Mutations in a minibinder against the bacterial translation inhibitor RaiA

The binder covered a largely helical face of ribosome-associated translation inhibitor RaiA, where exposed phenylalanines lay among acidic and basic side chains. The 65-residue minibinder met this surface with its second and third helices. All structures and binding changes were computed predictions, not measurements.

Target sequence: MPVRIDAKGSKLSDSTKDHIEDSCTKLNNFFDKITDIEVILDTQEKHKHATTVEVVIRVPNQRLAGKGETVDGNLFKAIDEAIAKAETQLKKHHDKLLDHR

Starting binder sequence: VAELFRSLDSETQSYIYSQLRWLALVAYEARRRGASRRERRRIFRRALALSIRQFRRFLRRRAAQ

Predicted starting complex, target first:
Amino acid sequence: MPVRIDAKGSKLSDSTKDHIEDSCTKLNNFFDKITDIEVILDTQEKHKHATTVEVVIRVPNQRLAGKGETVDGNLFKAIDEAIAKAETQLKKHHDKLLDHR
Amino acid sequence: VAELFRSLDSETQSYIYSQLRWLALVAYEARRRGASRRERRRIFRRALALSIRQFRRFLRRRAAQ
Repeated sequence: MPVRIDAKGSKLSDSTKDHIEDSCTKLNNFFDKITDIEVILDTQEKHKHATTVEVVIRVPNQRLAGKGETVDGNLFKAIDEAIAKAETQLKKHHDKLLDHR
Repeated sequence: VAELFRSLDSETQSYIYSQLRWLALVAYEARRRGASRRERRRIFRRALALSIRQFRRFLRRRAAQ
């Protein structure tokens, strides 16, 4: 499963890249239909402590997304927030597929 | 154990929290979907093994920096 990381306005540390990749591996292990994951990080030049993170999960015929934003400059927390929101969308999608009414 | 966790840097703390949150989600979802006790145990053991492997790699890479 390919994972793409697109960082704008800042450089990512090796630790941050590891966190993203490890989290995406866990998603793939939990949801076996994921085709790819894209993680987009965008740091506003005017406010260097504010980074938005968007996680886009693609499954067959659908695109599911979650967003997070840094608080106090903690990028790991922003990544976790974006992933958690995308997981919620993925879980809702998966639950609908299992509903046989 | 709490003293050791608090001595870690904020990135490592966040990484551990993420692992624990995922393990809790795995256990919760298996139960919610009606998996048997045996199957829930198997699912959790797999998730835990993955978390341990990822955490060991994370620590090893940070030590190499």

Each step mutated the best binder so far, called the baseline, and was judged against it.

Step 1 combined S18H in helix 2 with Q54W in helix 3. Binder Ser18 had grazed target His19, Ser23, Lys26 and Asp80, while Gln54 had lain against target Asp22 and hydrogen-bonded to its backbone. The predicted verdict was that binding worsened, and the baseline stayed. The variant could not be placed reliably on the target, so no contacts explained the loss.

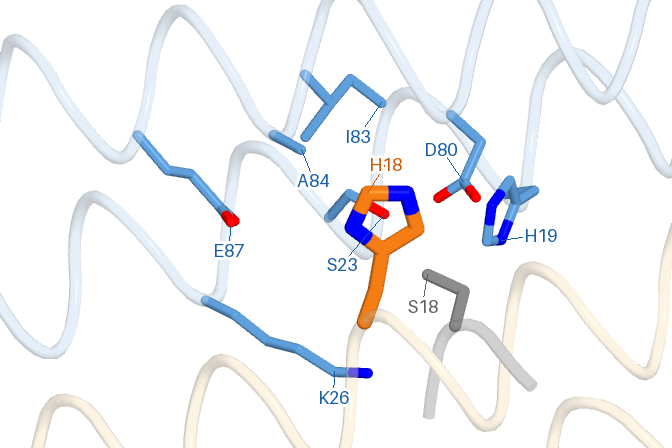
S18H is shown with the old side chain gray, the new one orange, and target residues including His19, Ser23, Lys26 and Asp80 blue. Each close-up shows one of several predicted models, with close polar atoms joined by dashes; a bond that most other predictions lack is treated as absent in the text.

Step 2 paired S18Y, at the same lightly engaged serine, with Q65Y at the binder's C terminus, where glutamine had hydrogen-bonded to target Asp14. Next to the baseline, the variant was predicted to bind worse and was dropped. Its placement was also uncertain. Binder position 18 may have lacked room for a ring, although neither step isolated it.

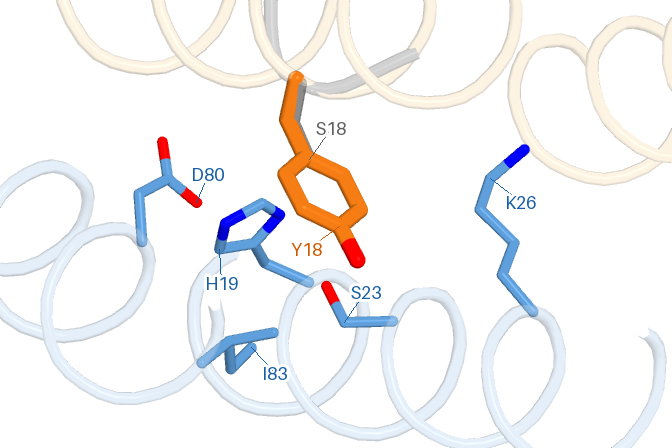
S18Y is shown with target His19, Ser23, Lys26, Asp80 and Ile83.

Step 3 introduced W22F in helix 2 and F58Y in helix 3, where the old rings had rested on target Lys26 and Ser15, respectively. In this variant, modelled binding was stronger, and it became the baseline. Binder Phe22 reached target Phe30 as well as Lys26, whereas binder Tyr58 only brushed target Ser15. Binder Arg21 gained a salt bridge to target Asp80, while binder Glu29 lost its bridge to target Lys91. The smaller ring at position 22 may have seated helix 2 better, but the mutations were not separated.

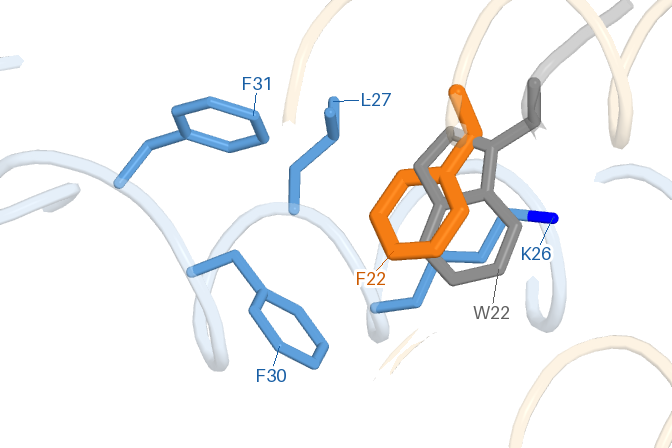
W22F is shown with target Lys26, Leu27, Phe30 and Phe31.

Step 4 made L25F in helix 2, where leucine had nestled against target Phe31, Glu87 and Lys91. The computed effect on binding was unfavorable, and leucine was retained. The new ring lost target Lys91, while binder Tyr28 and Arg32 lost contact with target Asp95 and Leu98, respectively. Its bulk probably displaced this end of the helix.

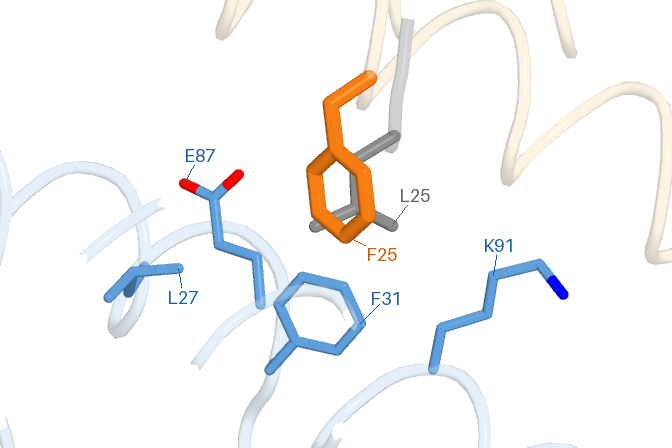
L25F is shown with target Leu27, Phe31, Glu87 and Lys91.

Step 5 combined E29T in helix 2 with the reversion Y58F. Binder Glu29 had touched target Phe31 and hydrogen-bonded to His94, close to the like-charged Asp95; binder Tyr58 had skimmed target Ser15. The pair was judged highly beneficial for predicted binding and was carried forward. Threonine still touched target Phe31 and His94, and binder Phe58 and Tyr15 both gained target Phe76. Relief of charge repulsion and better aromatic packing could each have contributed.

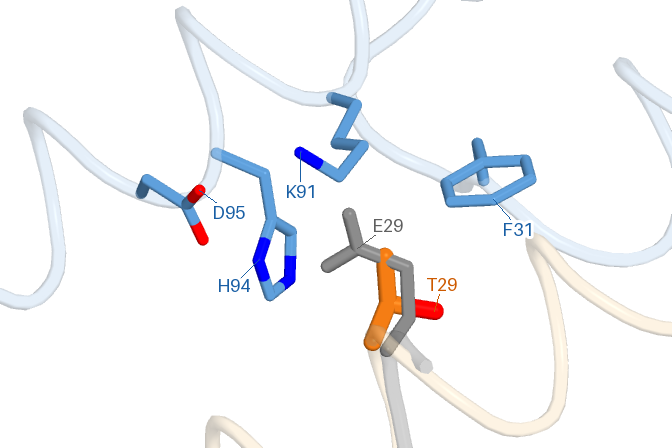
E29T is shown with target Phe31, Lys91, His94 and Asp95.

Step 6 made R46Y in helix 3, where arginine had leaned on target Phe30. Under R46Y, predicted affinity fell sharply, and the baseline stood. Tyrosine kept that contact, but binder Tyr15, Arg33 and Gln54 lost their packing against target Phe76, Leu98 and Lys26, respectively. Such scattered losses suggested that the rigid ring shifted the whole binder.

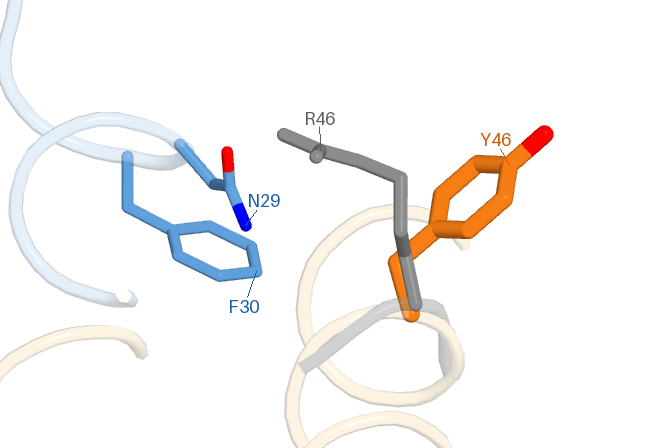
R46Y is shown with target Asn29 and Phe30.

Step 7 combined V26Y and R33S in helix 2 with R46M. Binder Val26 and Arg46 had contacted target Phe30, and binder Arg33 had lain against target Leu98. The computed verdict was that binding worsened, so none was kept. Tyrosine still met target Phe30, but methionine scarcely reached it, and serine only grazed target His94 and Leu98. Thinner packing may have outweighed a new hydrogen bond from binder Ser18 to target Asp80.

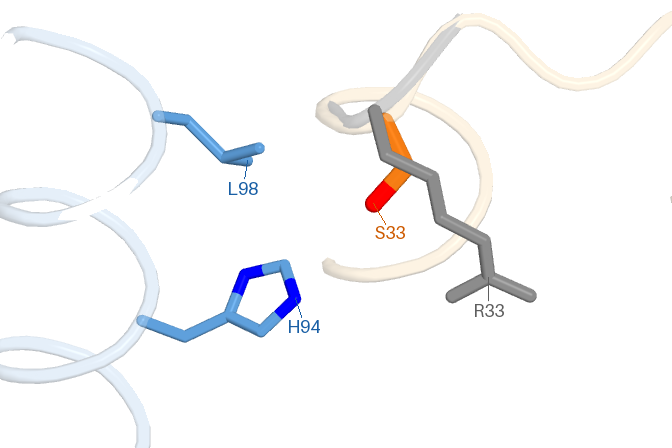
R33S is shown with target His94 and Leu98.

Step 8 introduced F22W and F58Y. Binder Phe22 had contacted target Lys26, Leu27 and Phe30, and binder Phe58 had touched target Ser15 and Phe76. Compared with the baseline, the variant was predicted to bind far worse and was discarded. Tryptophan hydrogen-bonded to the backbone of target Lys26 but lost Leu27, and neither binder Tyr58 nor Tyr15 packed against target Phe76. Together with steps 3 and 5, this suggested a preference for phenylalanine at one or both positions.

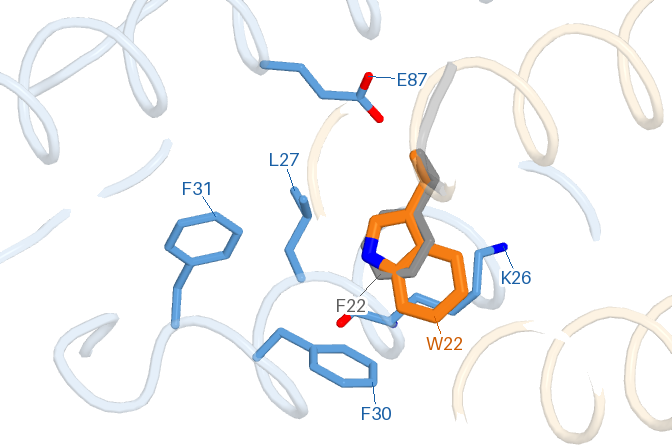
F22W is shown with target Lys26, Leu27, Phe30, Phe31 and Glu87.

Step 9 combined E11M and R21Y in helix 2 with L50Y in helix 3. The glutamate had hydrogen-bonded to target Ser15 and touched Phe76, the arginine had bridged target Asp80 and Glu87 across Ala84, and the leucine had rested on target Lys26. In this variant, modelled binding was much weaker, and the baseline remained. Binder Tyr21 and Tyr50 hydrogen-bonded to target Thr88 and Asn29, respectively, but the salt bridges and the bond to target Ser15 disappeared. Removing a positive charge from an acidic patch was a plausible cause, though not an isolated one.

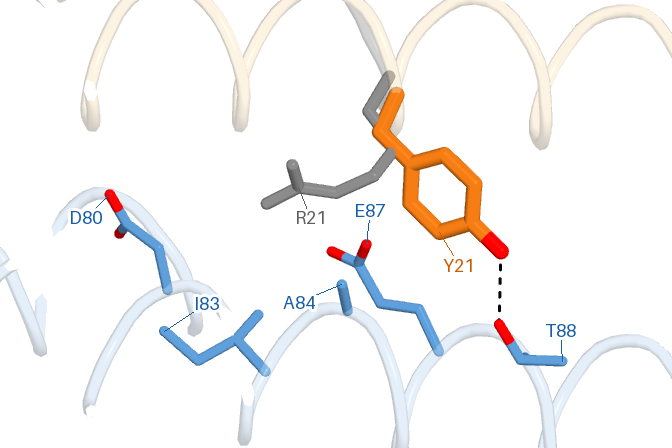
R21Y is shown with target Asp80, Ile83, Ala84, Glu87 and Thr88.

Step 10 made Q19D in helix 2, where glutamine had lain against target Lys26. The predicted effect on binding was favorable, and the mutation joined the baseline. Aspartate formed a salt bridge with the same lysine. No other contact changed, so charge pairing was the likely reason.

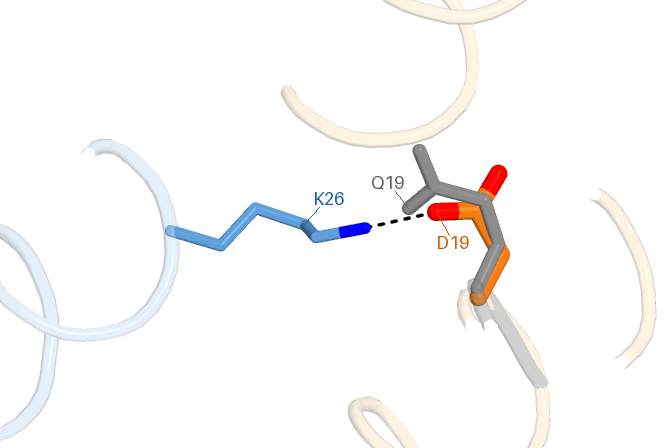
Q19D is shown with target Lys26.

Step 11 made S14I in helix 2, where serine had touched target Phe76. The mutation was rated beneficial for computed binding and was kept. Isoleucine extended the packing to target Lys77 and Asp80. The larger nonpolar side chain probably covered enough surface to offset binder Tyr15 losing target Phe76.

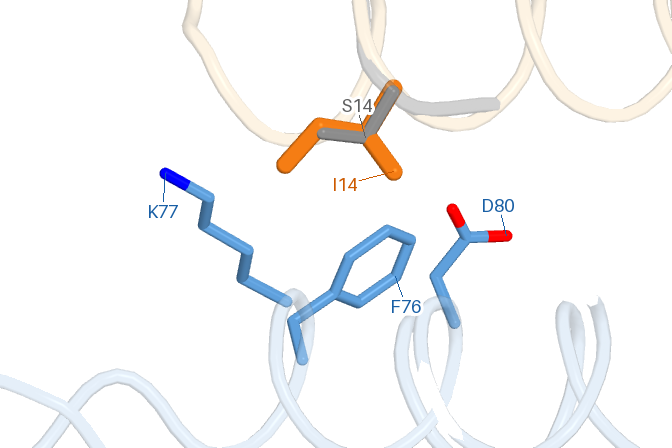
S14I is shown with target Phe76, Lys77 and Asp80.

Step 12 introduced I43R, A49R and R62K in helix 3. The isoleucine had contacted target Phe30, the alanine had no stable partner, and the arginine had brushed target Ser15. Under these mutations, predicted affinity rose, and all were carried forward. Binder Arg43 kept the packing against target Phe30 and added a hydrogen bond to its backbone, while binder Arg49 and Lys62 remained peripheral. That bond may have helped, but no single mutation could be credited.

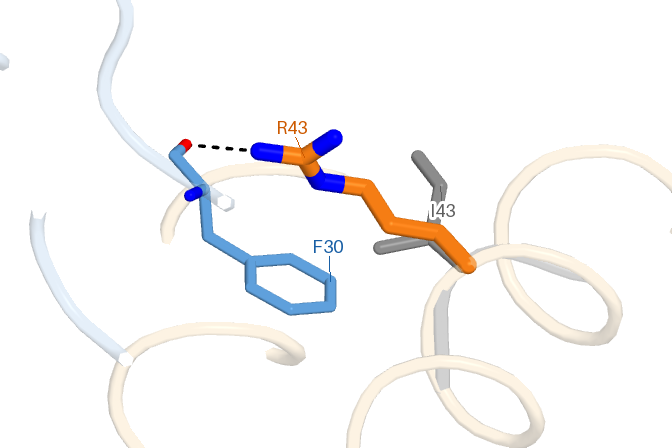
I43R is shown with target Phe30.

Step 13 made L25R, replacing the leucine that lay against target Phe31, Glu87 and Lys91. The predicted verdict was that binding worsened greatly, and leucine stayed. Arginine touched target Phe30 and formed a salt bridge with Glu87, but binder Arg21 lost target Asp80 and Ala84, and binder Ile14 also lost target Asp80. As with L25F, a larger side chain appeared to unseat neighboring contacts.

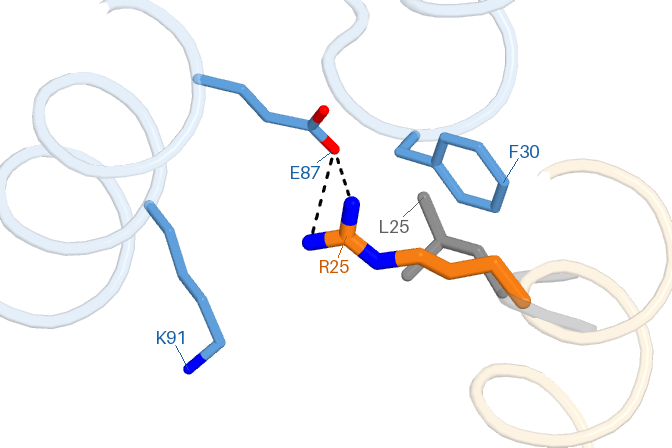
L25R is shown with target Phe30, Glu87 and Lys91, with the old binder superimposed on the new pose.

Step 14 made A47R in helix 3, where alanine had sat against target Phe30. Next to the baseline, the variant was expected to bind worse and was set aside. Arginine kept that contact and hydrogen-bonded to target Asn29, but binder Arg43 lost its hold on target Phe30, and binder Thr29 moved from target Phe31 to Phe30. The long side chain probably competed with its neighbor a turn away.

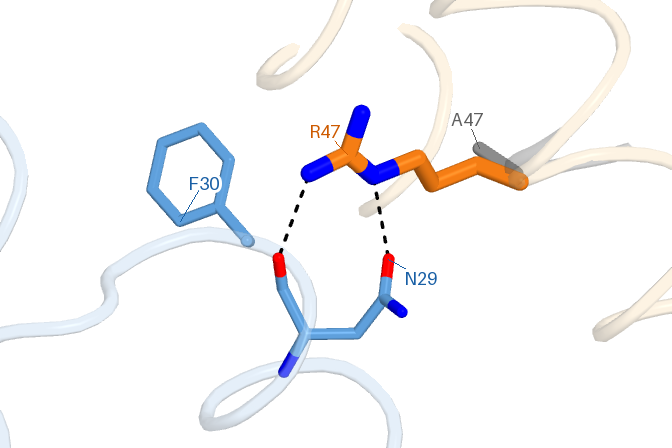
A47R is shown with target Asn29 and Phe30.

Step 15 combined F22V with the helix 3 mutations R57L and R61F. Binder Phe22 had contacted target Lys26 and Phe30, binder Arg57 had grazed target Asp22, and binder Arg61 had formed a salt bridge with target Asp18. In this variant, computed binding was far weaker, and the baseline was unchanged. No reliable placement emerged, so lost aromatic packing and charge pairing remained only possible explanations.

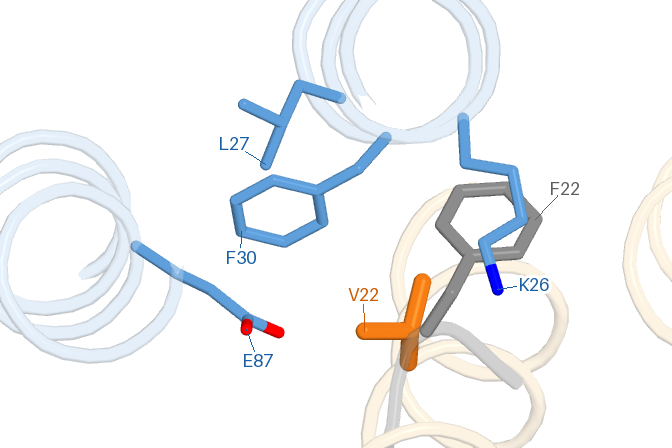
F22V is shown with target Lys26, Leu27, Phe30 and Glu87.

Step 16 made R46I at the arginine resting on target Phe30. The predicted effect on binding was about neutral, and arginine was retained. Isoleucine made the same contact and disturbed nothing else. The position apparently did not need a charge, and accepted a branched aliphatic group more readily than tyrosine's ring.

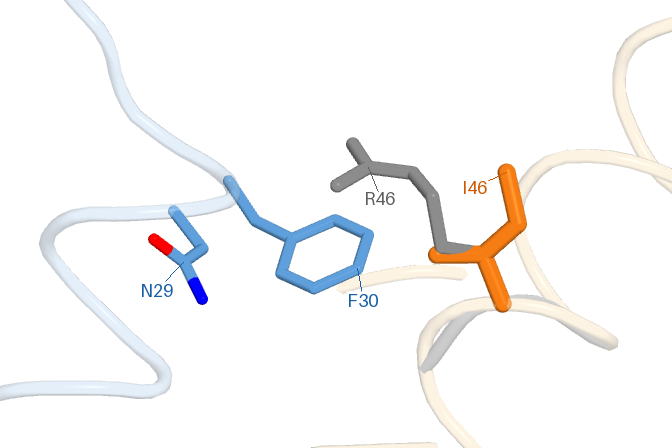
R46I is shown with target Asn29 and Phe30.

Step 17 paired R33L with R43P. Binder Arg33 had skimmed target Leu98 and Arg101, while binder Arg43 had held target Phe30 through packing and a backbone hydrogen bond. The pair was judged detrimental to predicted binding and was not kept. Leucine settled against target Leu98, but proline lost the hydrogen bond and most of the packing. That loss, or proline's tendency to disrupt helices, may have been responsible, although the mutations were not tested separately.

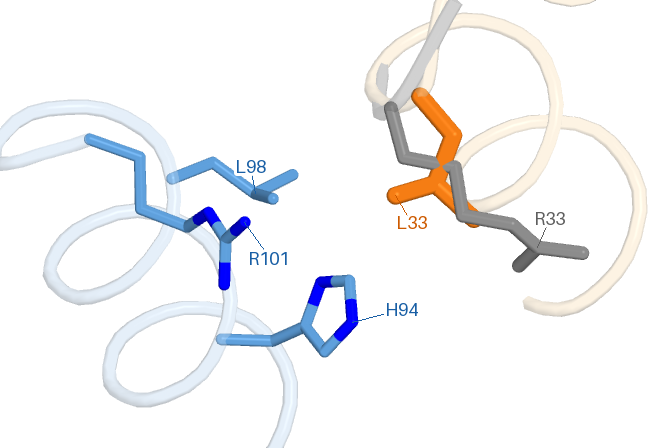
R33L is shown with target His94, Leu98 and Arg101.

The best design came from step 12 and carried S14I, Q19D, W22F, E29T, I43R, A49R and R62K. Its interface was confidently modelled, and it was predicted to bind far better than the starting design.

Final binder sequence: VAELFRSLDSETQIYIYSDLRFLALVAYTARRRGASRRERRRRFRRALRLSIRQFRRFLRRKAAQ

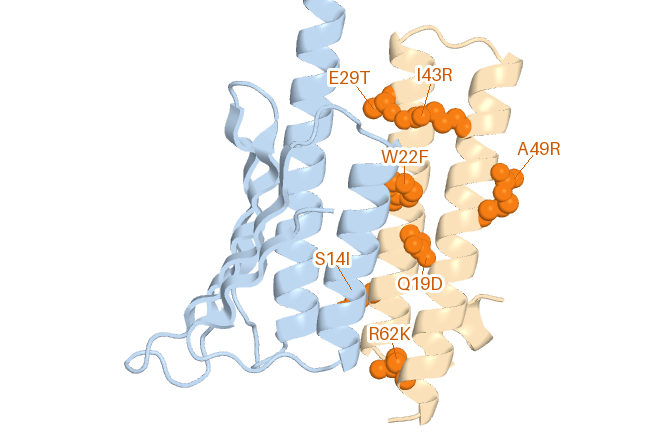
The whole final complex is shown with the target pale blue, the binder pale orange and the side chains that differ from the start as orange spheres.

Overall, the predictions favored closely fitted packing around the target's exposed phenylalanines. Binder Phe22, Leu25, Val26, Thr29 and Ala47 covered target Phe30 and Phe31, while binder Ile14 and Phe58 covered target Phe76. Complementary charges flanked this packing: binder Asp19 met target Lys26, and binder Arg21, Arg32 and Arg61 met target Asp80 and Glu87, Asp95 and Asp99, and Asp18, respectively. Binder Arg43 reached the target backbone. The clearest evidence, from single mutations, favored a branched hydrophobic residue at binder position 14, an acid at 19, leucine at 25 and a small residue at 47.

The predictions disfavored larger side chains at binder positions 25 and 47 and tyrosine at 46. Less certainly, since the mutations came in groups, they disfavored rings at 18, loss of arginine at 21, tryptophan or valine at 22, an acid at 29, proline at 43 and tyrosine at 58. New hydrogen bonds and salt bridges tended not to help when they came at the cost of established contacts.